Target, a methyltransferase type 12 domain-containing protein from Nitrospinota: MDQYTNSTVFSDKVPMPKSFDSYSKNYNERVNNAIRQTGYDVDNLVSAKLYKLRSLFPSLLEKPFRLLDFGCGVGNLYRQVADFLPTAIYTGVDPSKDSILKARSRYHRDADFQEHDSKEWEAKGYDLVFSAGVFHHIPHAEHIRLINKLSSLLNKGGRLVIWEHNPLNPITQKIVKDCPFDEDAVLVPSKDLESHFTQVPLSNVQIIYTTFFPKFLSALNFMDPYLGWLPFGGQYLVTGQKN

Starting binder, a nanobody (VHH): QVQLVESGGGSVQAGGSLRLSCAASGNISSIRAMGWFRQAPGKEREGVAALFTKFGDTYYADSVKGRFTVSLDNAKNTVYLQMNSLKPEDTALYYCAASSRHIGAYPFSTEGYDYWGQGTQVTVSA

Predicted complex (target, then binder):
């Protein structure tokens, strides 16, 4: 039984989105082509997220800390993580086997990339758990269970950060509605995630609106310039701290 | 394809100061971190200070924290180690090292550094 599919939603297993294996082969090529036409690139989108994390949590720069990149794809966050968060001990997890194989071949022995089915990533404690663009592919009824699981992986004082599209932005709504990759995607209101954060043992819960798009929505390549030009929240993050 | 040349070593009495320099040349755009290591006679090589090039974040061994300062001059592609309040136990051969890899939380692991200088001797007399 595949414990990561919607058909196993009653399982105690960690919920995870369906794999993007069928789309991963051309993902970076499609994003780069659209970005080339607009002058924007994938690395700028990643660096903006890392810069935000660095500015929000400057105490993480003081000593080594464990970072979980939940839904890491082909490892684009990892490529830059040492530049922005040099103290990070990185673990990336994704349900796509092809994406993990590509990440491992790109970054070889220096990085810890794991398939979602591996149990090793669940046995560690983390000081920062980061998830971008994952929750809108998970049934909303499962969100609280996933947030509770991710929170349970935090060390004392650790932070959970979930980064998602803002459904209150009408341009974002139109782009996601028109995307052929999103037949199982349902955008997540920031207040719903905030509510879930308050139901688990996390404190200092905040919503922070941003303009950045997750890269795994490559069918929406025409939206990448909006991430650089939308200061009023094409996206948002919710953060909470474990006590 | 990165070459590192240390200079500035020498002899000094305890309580004195020295500044080491490490000039980098070659494919320097690939460097993510630069570090200073030292090896005293009969001891293993140990990390002293490290600098990550993107934002200039710095890290120090506990034995030198507060006394040593690492810095980078981007225009000259040169990293410096300012050593103040020197002690006889600081006597060692000091090496500059550079990494093009992700060395994150382990800035003093020698396995993370791809390029090494020849070393410059620092001698601190009582």
């Amino acid at each position: 039984m595949d414990q990561y599919t919607n058909s196993t939603v009653f399982s105690d297993k960690v919920p995870m989105p369906k794999s993007f294996d069928s789309y991963s082969k051309n993902y970076n090529e499609r994003v780069n082509n659209a970005i080339r036409q607009t002058g924007y690139d994938v690395d700028n989108l990643v660096s903006a997220k890392l810069y935000k994390l660095r500015s929000l949590f400057p105490s993480l720069l003081e000593k080594p800390f464990r970072l979980l990149d939940f839904g890491c794809g082909v490892g684009n966050l990892y490529r830059q993580v040492a530049d922005f968060l040099p103290t990070a001990i990185y673990t990336g997890v994704d349900p796509s086997k092809d994406s993990i194989l590509k990440a491992r071949s790109r970054y070889h022995r220096d990085a810890d990339f794991q398939e979602h089915d591996s149990k090793e990533w669940e046995a560690k404690g983390y000081d920062l758990v980061f998830s971008a663009g994952v929750f809108h592919h998970i049934p909303h009824a499962e969100h609280i269970r996933l947030i509770n699981k991710l929170s349970s992986l935090l060390n004392k004082g650790g932070r959970l950060v979930i980064w998602e599209h803002n459904p209150l932005n009408p341009i974002t709504q139109k782009i996601v509605k028109d995307c052929p990759f999103d037949e199982d995607a349902v955008l997540v209101p920031s207040k719903d995630l905030e509510s879930h954060f308050t139901q688990v043992p996390l404190s200092n819960v905040q919503i922070i609106y941003t303009t950045f798009f997750p890269k795994f929505l490559s069918a929406l390549n025409f939206m990448d310039p909006y991430l650089g030009w939308l200061p009023f929240g094409g996206q948002y993050l919710v953060t909470g701290q474990k006590n | 394809q990165v070459q590192l040349v240390e200079s500035g070593g020498g002899s000094v009495q305890a309580g004195g100061s020295l500044r080491l320099s490490c000039a980098a040349s070659g494919n320097i755009s690939s460097i993510r971190a630069m570090g200073w290591f030292r090896q005293a006679p009969g001891k293993e090589r140990e990390g002293v200070a490290a600098l990550f090039t993107k934002f200039g974040d710095t890290y120090y061994a506990d034995s030198v924290k507060g006394r040593f300062t690492v810095s980078l001059d981007n225009a000259k592609n040169t990293v410096y180690l300012q050593m103040n309040s020197l002690k006889p136990e600081d006597t060692a051969l000091y090496y500059c090292a550079a990494s093009s890899r992700h060395i994150g939380a382990y800035p003093f692991s020698t396995e993370g550094y791809d390029y090494w200088g020849q070393g410059t001797q620092v001698t601190v007399s009582a």

The site centres on the target's helical residues from Tyr78 to Phe84, loop residues Pro86 and Thr87, and strand residues Ala88 and Ile89. It also takes in helical Tyr51, Arg54 and Leu61 and a loop carrying Tyr107, His108 and Asp110. Numbering is sequential along each chain, not by an antibody scheme. All structures and shifts in binding here come from computation, not experiment.

## Round 1: positions 54 and 106

K54Y with Y106K ranks far lower than the starting design. Binder Lys54 in CDR2 originally lies against target Asp83 and Phe84, and Tyr106 in CDR3 against target Ile89. The variant has no reliable pose. Removing a positive charge beside an acid could hurt, as could adding one beside a hydrophobic side chain.

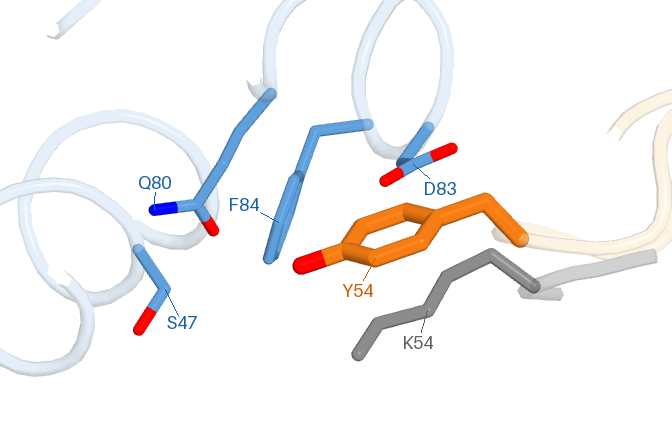
K54Y laid onto the earlier pose near target Asp83 and Phe84, with the old side chain gray, the new one orange and target residues blue. In every panel, a dashed line is a polar contact in that particular model; a bond that most other predictions lack is treated as absent in the text.

## Round 2: positions 55 and 102

F55N and H102V together are expected to reduce affinity sharply. In the starting design, binder Phe55 nestles among target Tyr51, Arg54 and Phe84, while His102 meets target Tyr78, Val81 and Ala82. The variant cannot be placed with confidence; plausibly, the smaller side chains fail to cover these largely nonpolar patches.

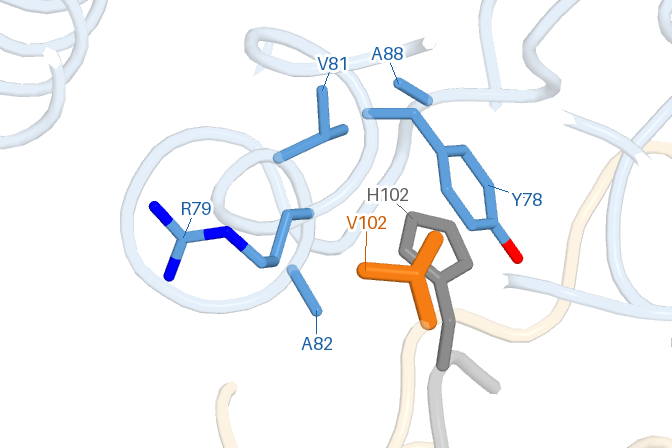
H102V beside target Tyr78, Val81 and Ala82.

## Round 3: position 54

K54R ranks higher and becomes the running best. The arginine keeps the positive charge and rests on target Asp83 and Phe84, just as lysine does. The only additions elsewhere bring like charges together, binder Arg32 near target Arg79 and binder Glu111 near target Asp110, so the contacts do not explain the gain.

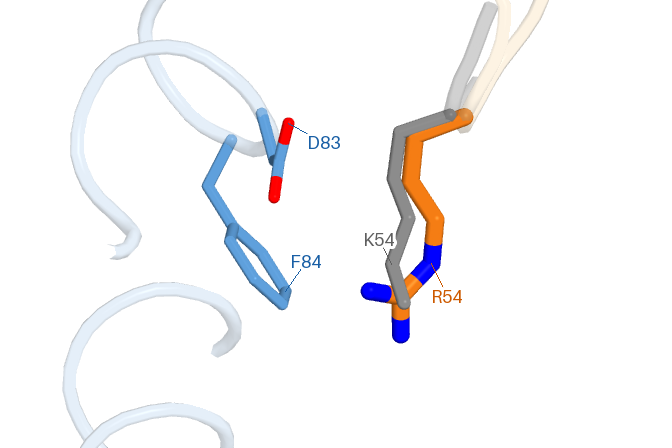
K54R beside target Asp83 and Phe84.

## Round 4: positions 59, 106 and 111

Combining Y59R, Y106Q and E111L gives a far lower rank. In the running best, binder Tyr59 hydrogen-bonds to the backbone of target Leu61 and covers Pro86 and Thr87, while Tyr106 touches target Pro64 and Ile89. No dependable pose emerges. Losing both rings may outweigh any relief from removing the binder's negative charge near target Asp110.

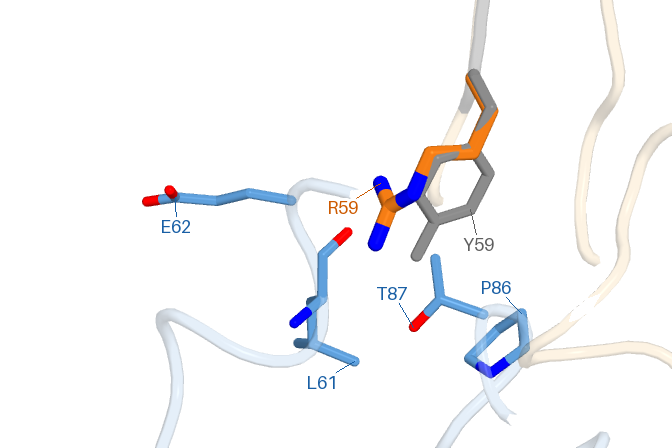
Y59R laid onto the earlier pose near target Leu61, Pro86 and Thr87.

## Round 5: positions 104, 106 and 107

The variant carrying G104I, Y106V and P107I ranks lower. Binder Gly104 has a backbone hydrogen bond to target Tyr78, whereas Ile104 lies against target Pro64 and Thr87. Val106 and Ile107 lose the steady contacts their predecessors make with target Pro64, Ile89 and Thr87. The pose shifts: binder His102 gains hydrogen bonds to the target backbone at Pro86 and Ala88, but binder Tyr59 leaves Pro86. Branched side chains may be forcing CDR3 into a less suitable shape.

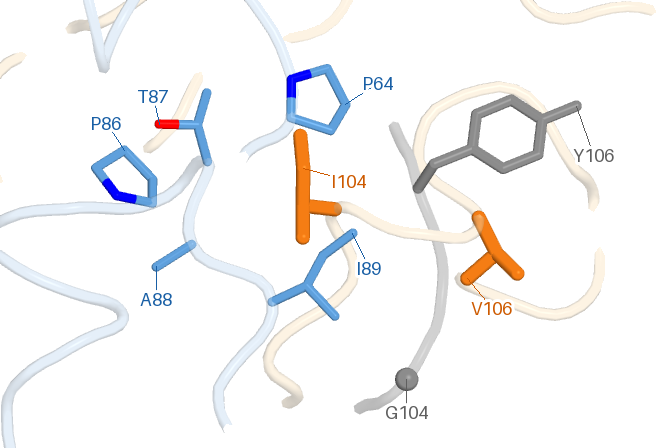
G104I and Y106V near target Pro64, Thr87 and Ile89, with the old binder laid onto the new pose.

## Round 6: positions 32, 55 and 102

R32Y, F55Y and H102L are expected to reduce affinity greatly. Binder Arg32 in CDR1 forms a salt bridge with target Asp83 and a hydrogen bond to the Arg79 backbone, and tyrosine cannot supply that charge. The other mutations add a hydroxyl to the ring at 55 and replace a histidine touching target Ala82. With no trustworthy pose, the cause stays open.

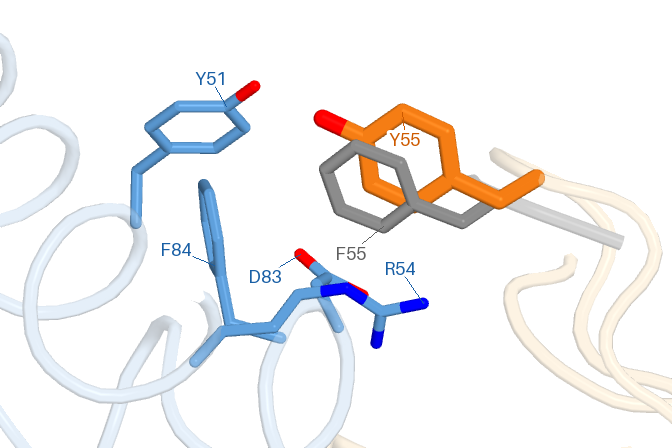
F55Y laid onto the earlier pose near target Tyr51, Arg54 and Phe84.

## Round 7: positions 32 and 55

R32E paired with F55P ranks far lower. The variant's placement is uncertain, but glutamate would probably repel target Asp83, which binder Arg32 attracts. Proline removes the aromatic ring facing target Tyr51 and Phe84 and may distort CDR2.

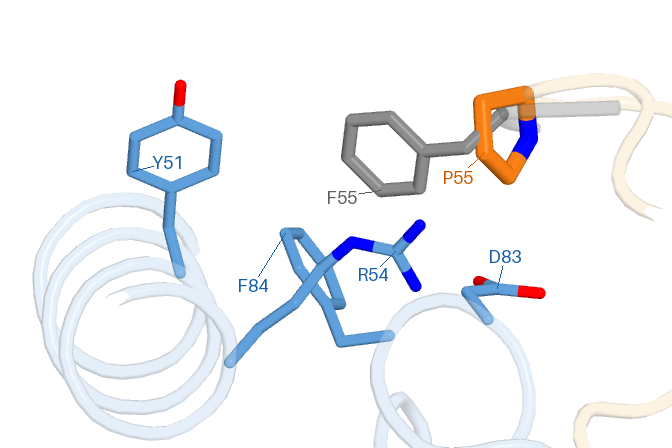
F55P laid onto the earlier pose among target Tyr51, Arg54 and Phe84.

## Round 8: positions 54, 104 and 106

R54K, G104A and Y106L are expected to enhance affinity, and all are carried forward. The restored binder Lys54 still touches target Asp83 and Phe84. Ala104 trades glycine's backbone hydrogen bond to target Tyr78 for packing against that residue, and Leu106 sits on target Thr87 and Ile89 instead of Pro64 and Ile89. The like-charge pairings from round 3 also disappear. A snugger nonpolar fit in CDR3 may help, though the mutations cannot be credited separately.

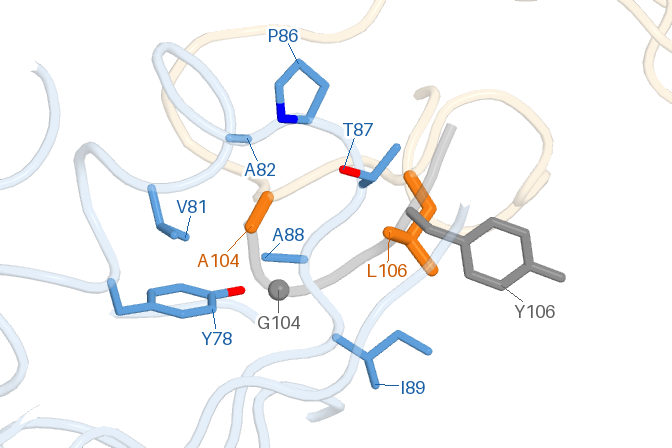
Y106L and G104A beside target Tyr78, Thr87 and Ile89.

## Round 9: positions 103 and 105

With I103P and A105R, the design ranks higher and takes over as the running best. Binder Ile103 touches target His108, whereas Pro103 settles against target Tyr78, Arg79 and Tyr107. Ala105 only grazes target Ala82 and Pro86, but Arg105 reaches target Asp110 and hydrogen-bonds to its backbone.

Proline often fits well against aromatic rings, and arginine suits an acidic neighbourhood. Either may offset the apparent costs: binder Ala104 leaves Tyr78, and binder Glu111 again approaches Asp110.

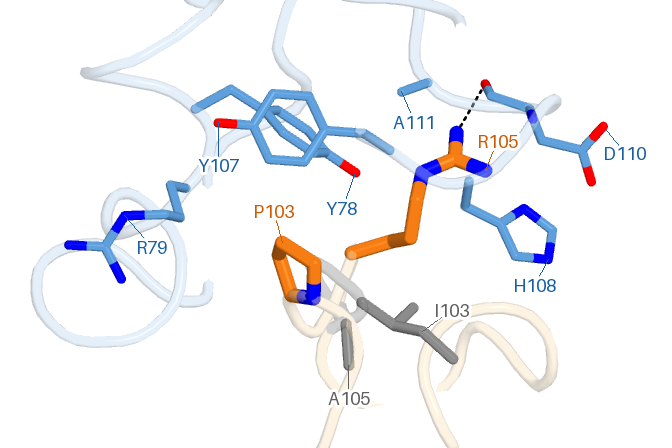
I103P and A105R beside target Tyr78, Arg79, Tyr107 and Asp110.

## Round 10: positions 55 and 111

F55W plus E111T ranks far lower than the running best. The variant lacks a credible pose. Tryptophan may be too bulky for the space binder Phe55 fills, and threonine may give up Glu111's contact with target His108, even as it removes the like charge near Asp110.

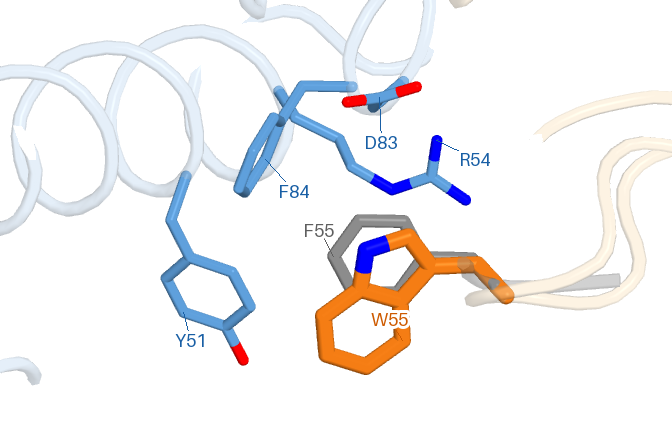
F55W laid onto the earlier pose near target Tyr51, Arg54 and Phe84.

## Round 11: positions 32, 55 and 105

Much reduced affinity is expected from R32Y, F55Y and R105G. They remove the binder arginines that engage target Asp83 and Asp110 and make the ring at 55 more polar. The variant cannot be reliably positioned. R32Y and F55Y also appear in round 6, which casts suspicion on that pair without separating them.

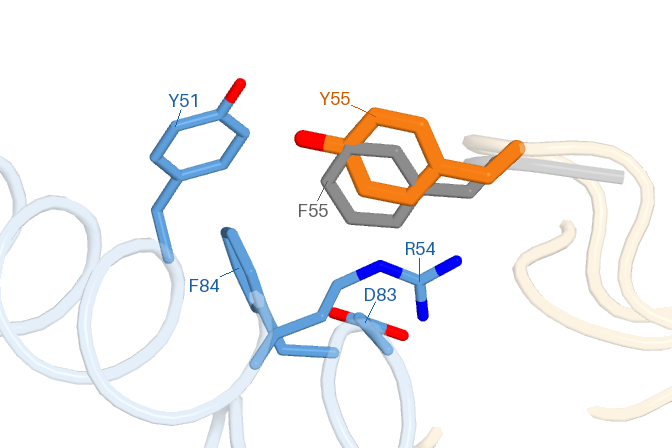
F55Y laid onto the earlier pose among target Tyr51, Arg54, Asp83 and Phe84.

## Round 12: positions 32, 103 and 107

R32H, P103E and P107V together rank far lower. Binder His32 hydrogen-bonds to target Asp83 but lacks arginine's salt bridge and bond to the Arg79 backbone. Glu103 merely brushes target Tyr78 and Pro86, and Val107 loses proline's contact with Pro86. The pose moves, and binder Arg105 and Leu106 lose their packing too, suggesting that the prolines may help hold CDR3 in place.

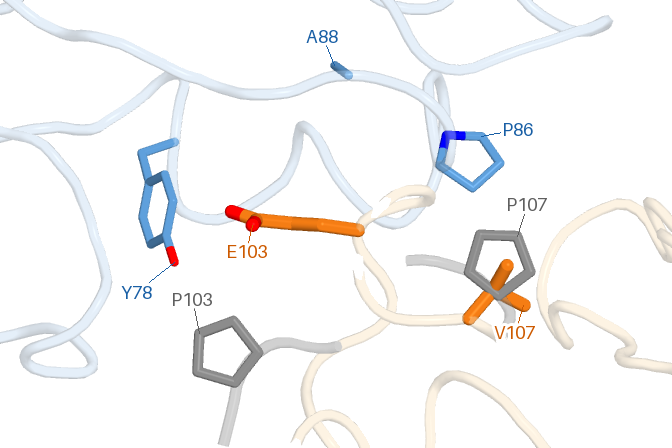
P103E and P107V near target Tyr78, Pro86 and Ala88, with the old binder laid onto the new pose.

## Round 13: position 53

T53I leaves the rank essentially unchanged and is not kept. Neither side chain makes lasting contact with the target, which probably explains the indifference, although both neighbours in CDR2 belong to the interface.

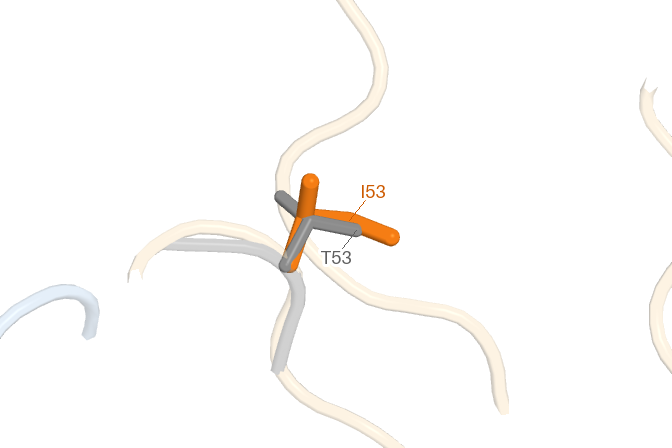
T53I, with no target residue close enough to draw.

## Round 14: positions 52 and 104

F52V and A104F are expected to reduce affinity markedly. In the running best, binder Phe52 lies on target Pro86 and Ala104 just skims target Ala82. No convincing pose is found. Valine gives up the ring against proline, while phenylalanine at 104 may crowd the target helix.

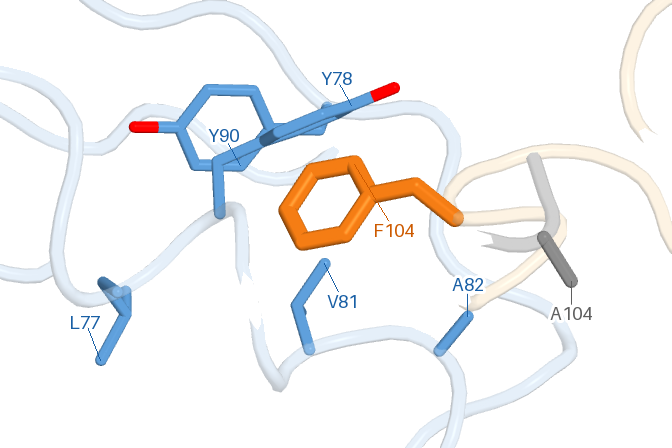
A104F laid onto the earlier pose near target Tyr78, Val81 and Ala82.

## Overall best and what the target favors

The overall best is the round 9 design: QVQLVESGGGSVQAGGSLRLSCAASGNISSIRAMGWFRQAPGKEREGVAALFTKFGDTYYADSVKGRFTVSLDNAKNTVYLQMNSLKPEDTALYYCAASSRHPARLPFSTEGYDYWGQGTQVTVSA

It carries I103P, G104A, A105R and Y106L, all in CDR3, ranks far higher than the start and has a confidently predicted interface.

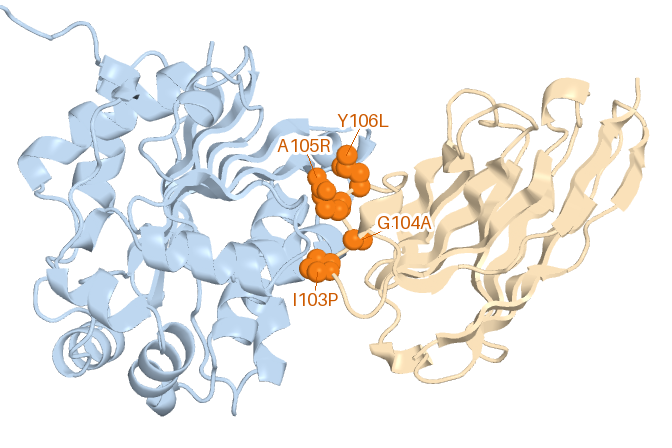
The final complex, with the target pale blue, the binder pale orange and side chains that differ from the start as orange spheres.

The predictions favor keeping the binder's original CDR1 and CDR2 contacts: Arg32 paired with target Asp83, Phe55 among target Tyr51, Arg54 and Phe84, and aromatic Phe52 and Tyr59 over target Pro86. Lysine or arginine suits binder position 54. Binder Asp57 forms a salt bridge with target Arg54 but is never varied.

In CDR3 they favor proline at 103 against target Tyr78 and Tyr107, a small residue at 104, arginine at 105 toward target Asp110, leucine at 106 on target Thr87 and Ile89, and proline at 107 on target Pro86. They disfavor replacing binder Arg32 or Phe55, adding bulk at 104, and placing lysine or glutamine at 106. Most of these preferences are inferred from combined mutations, so each is less certain on its own.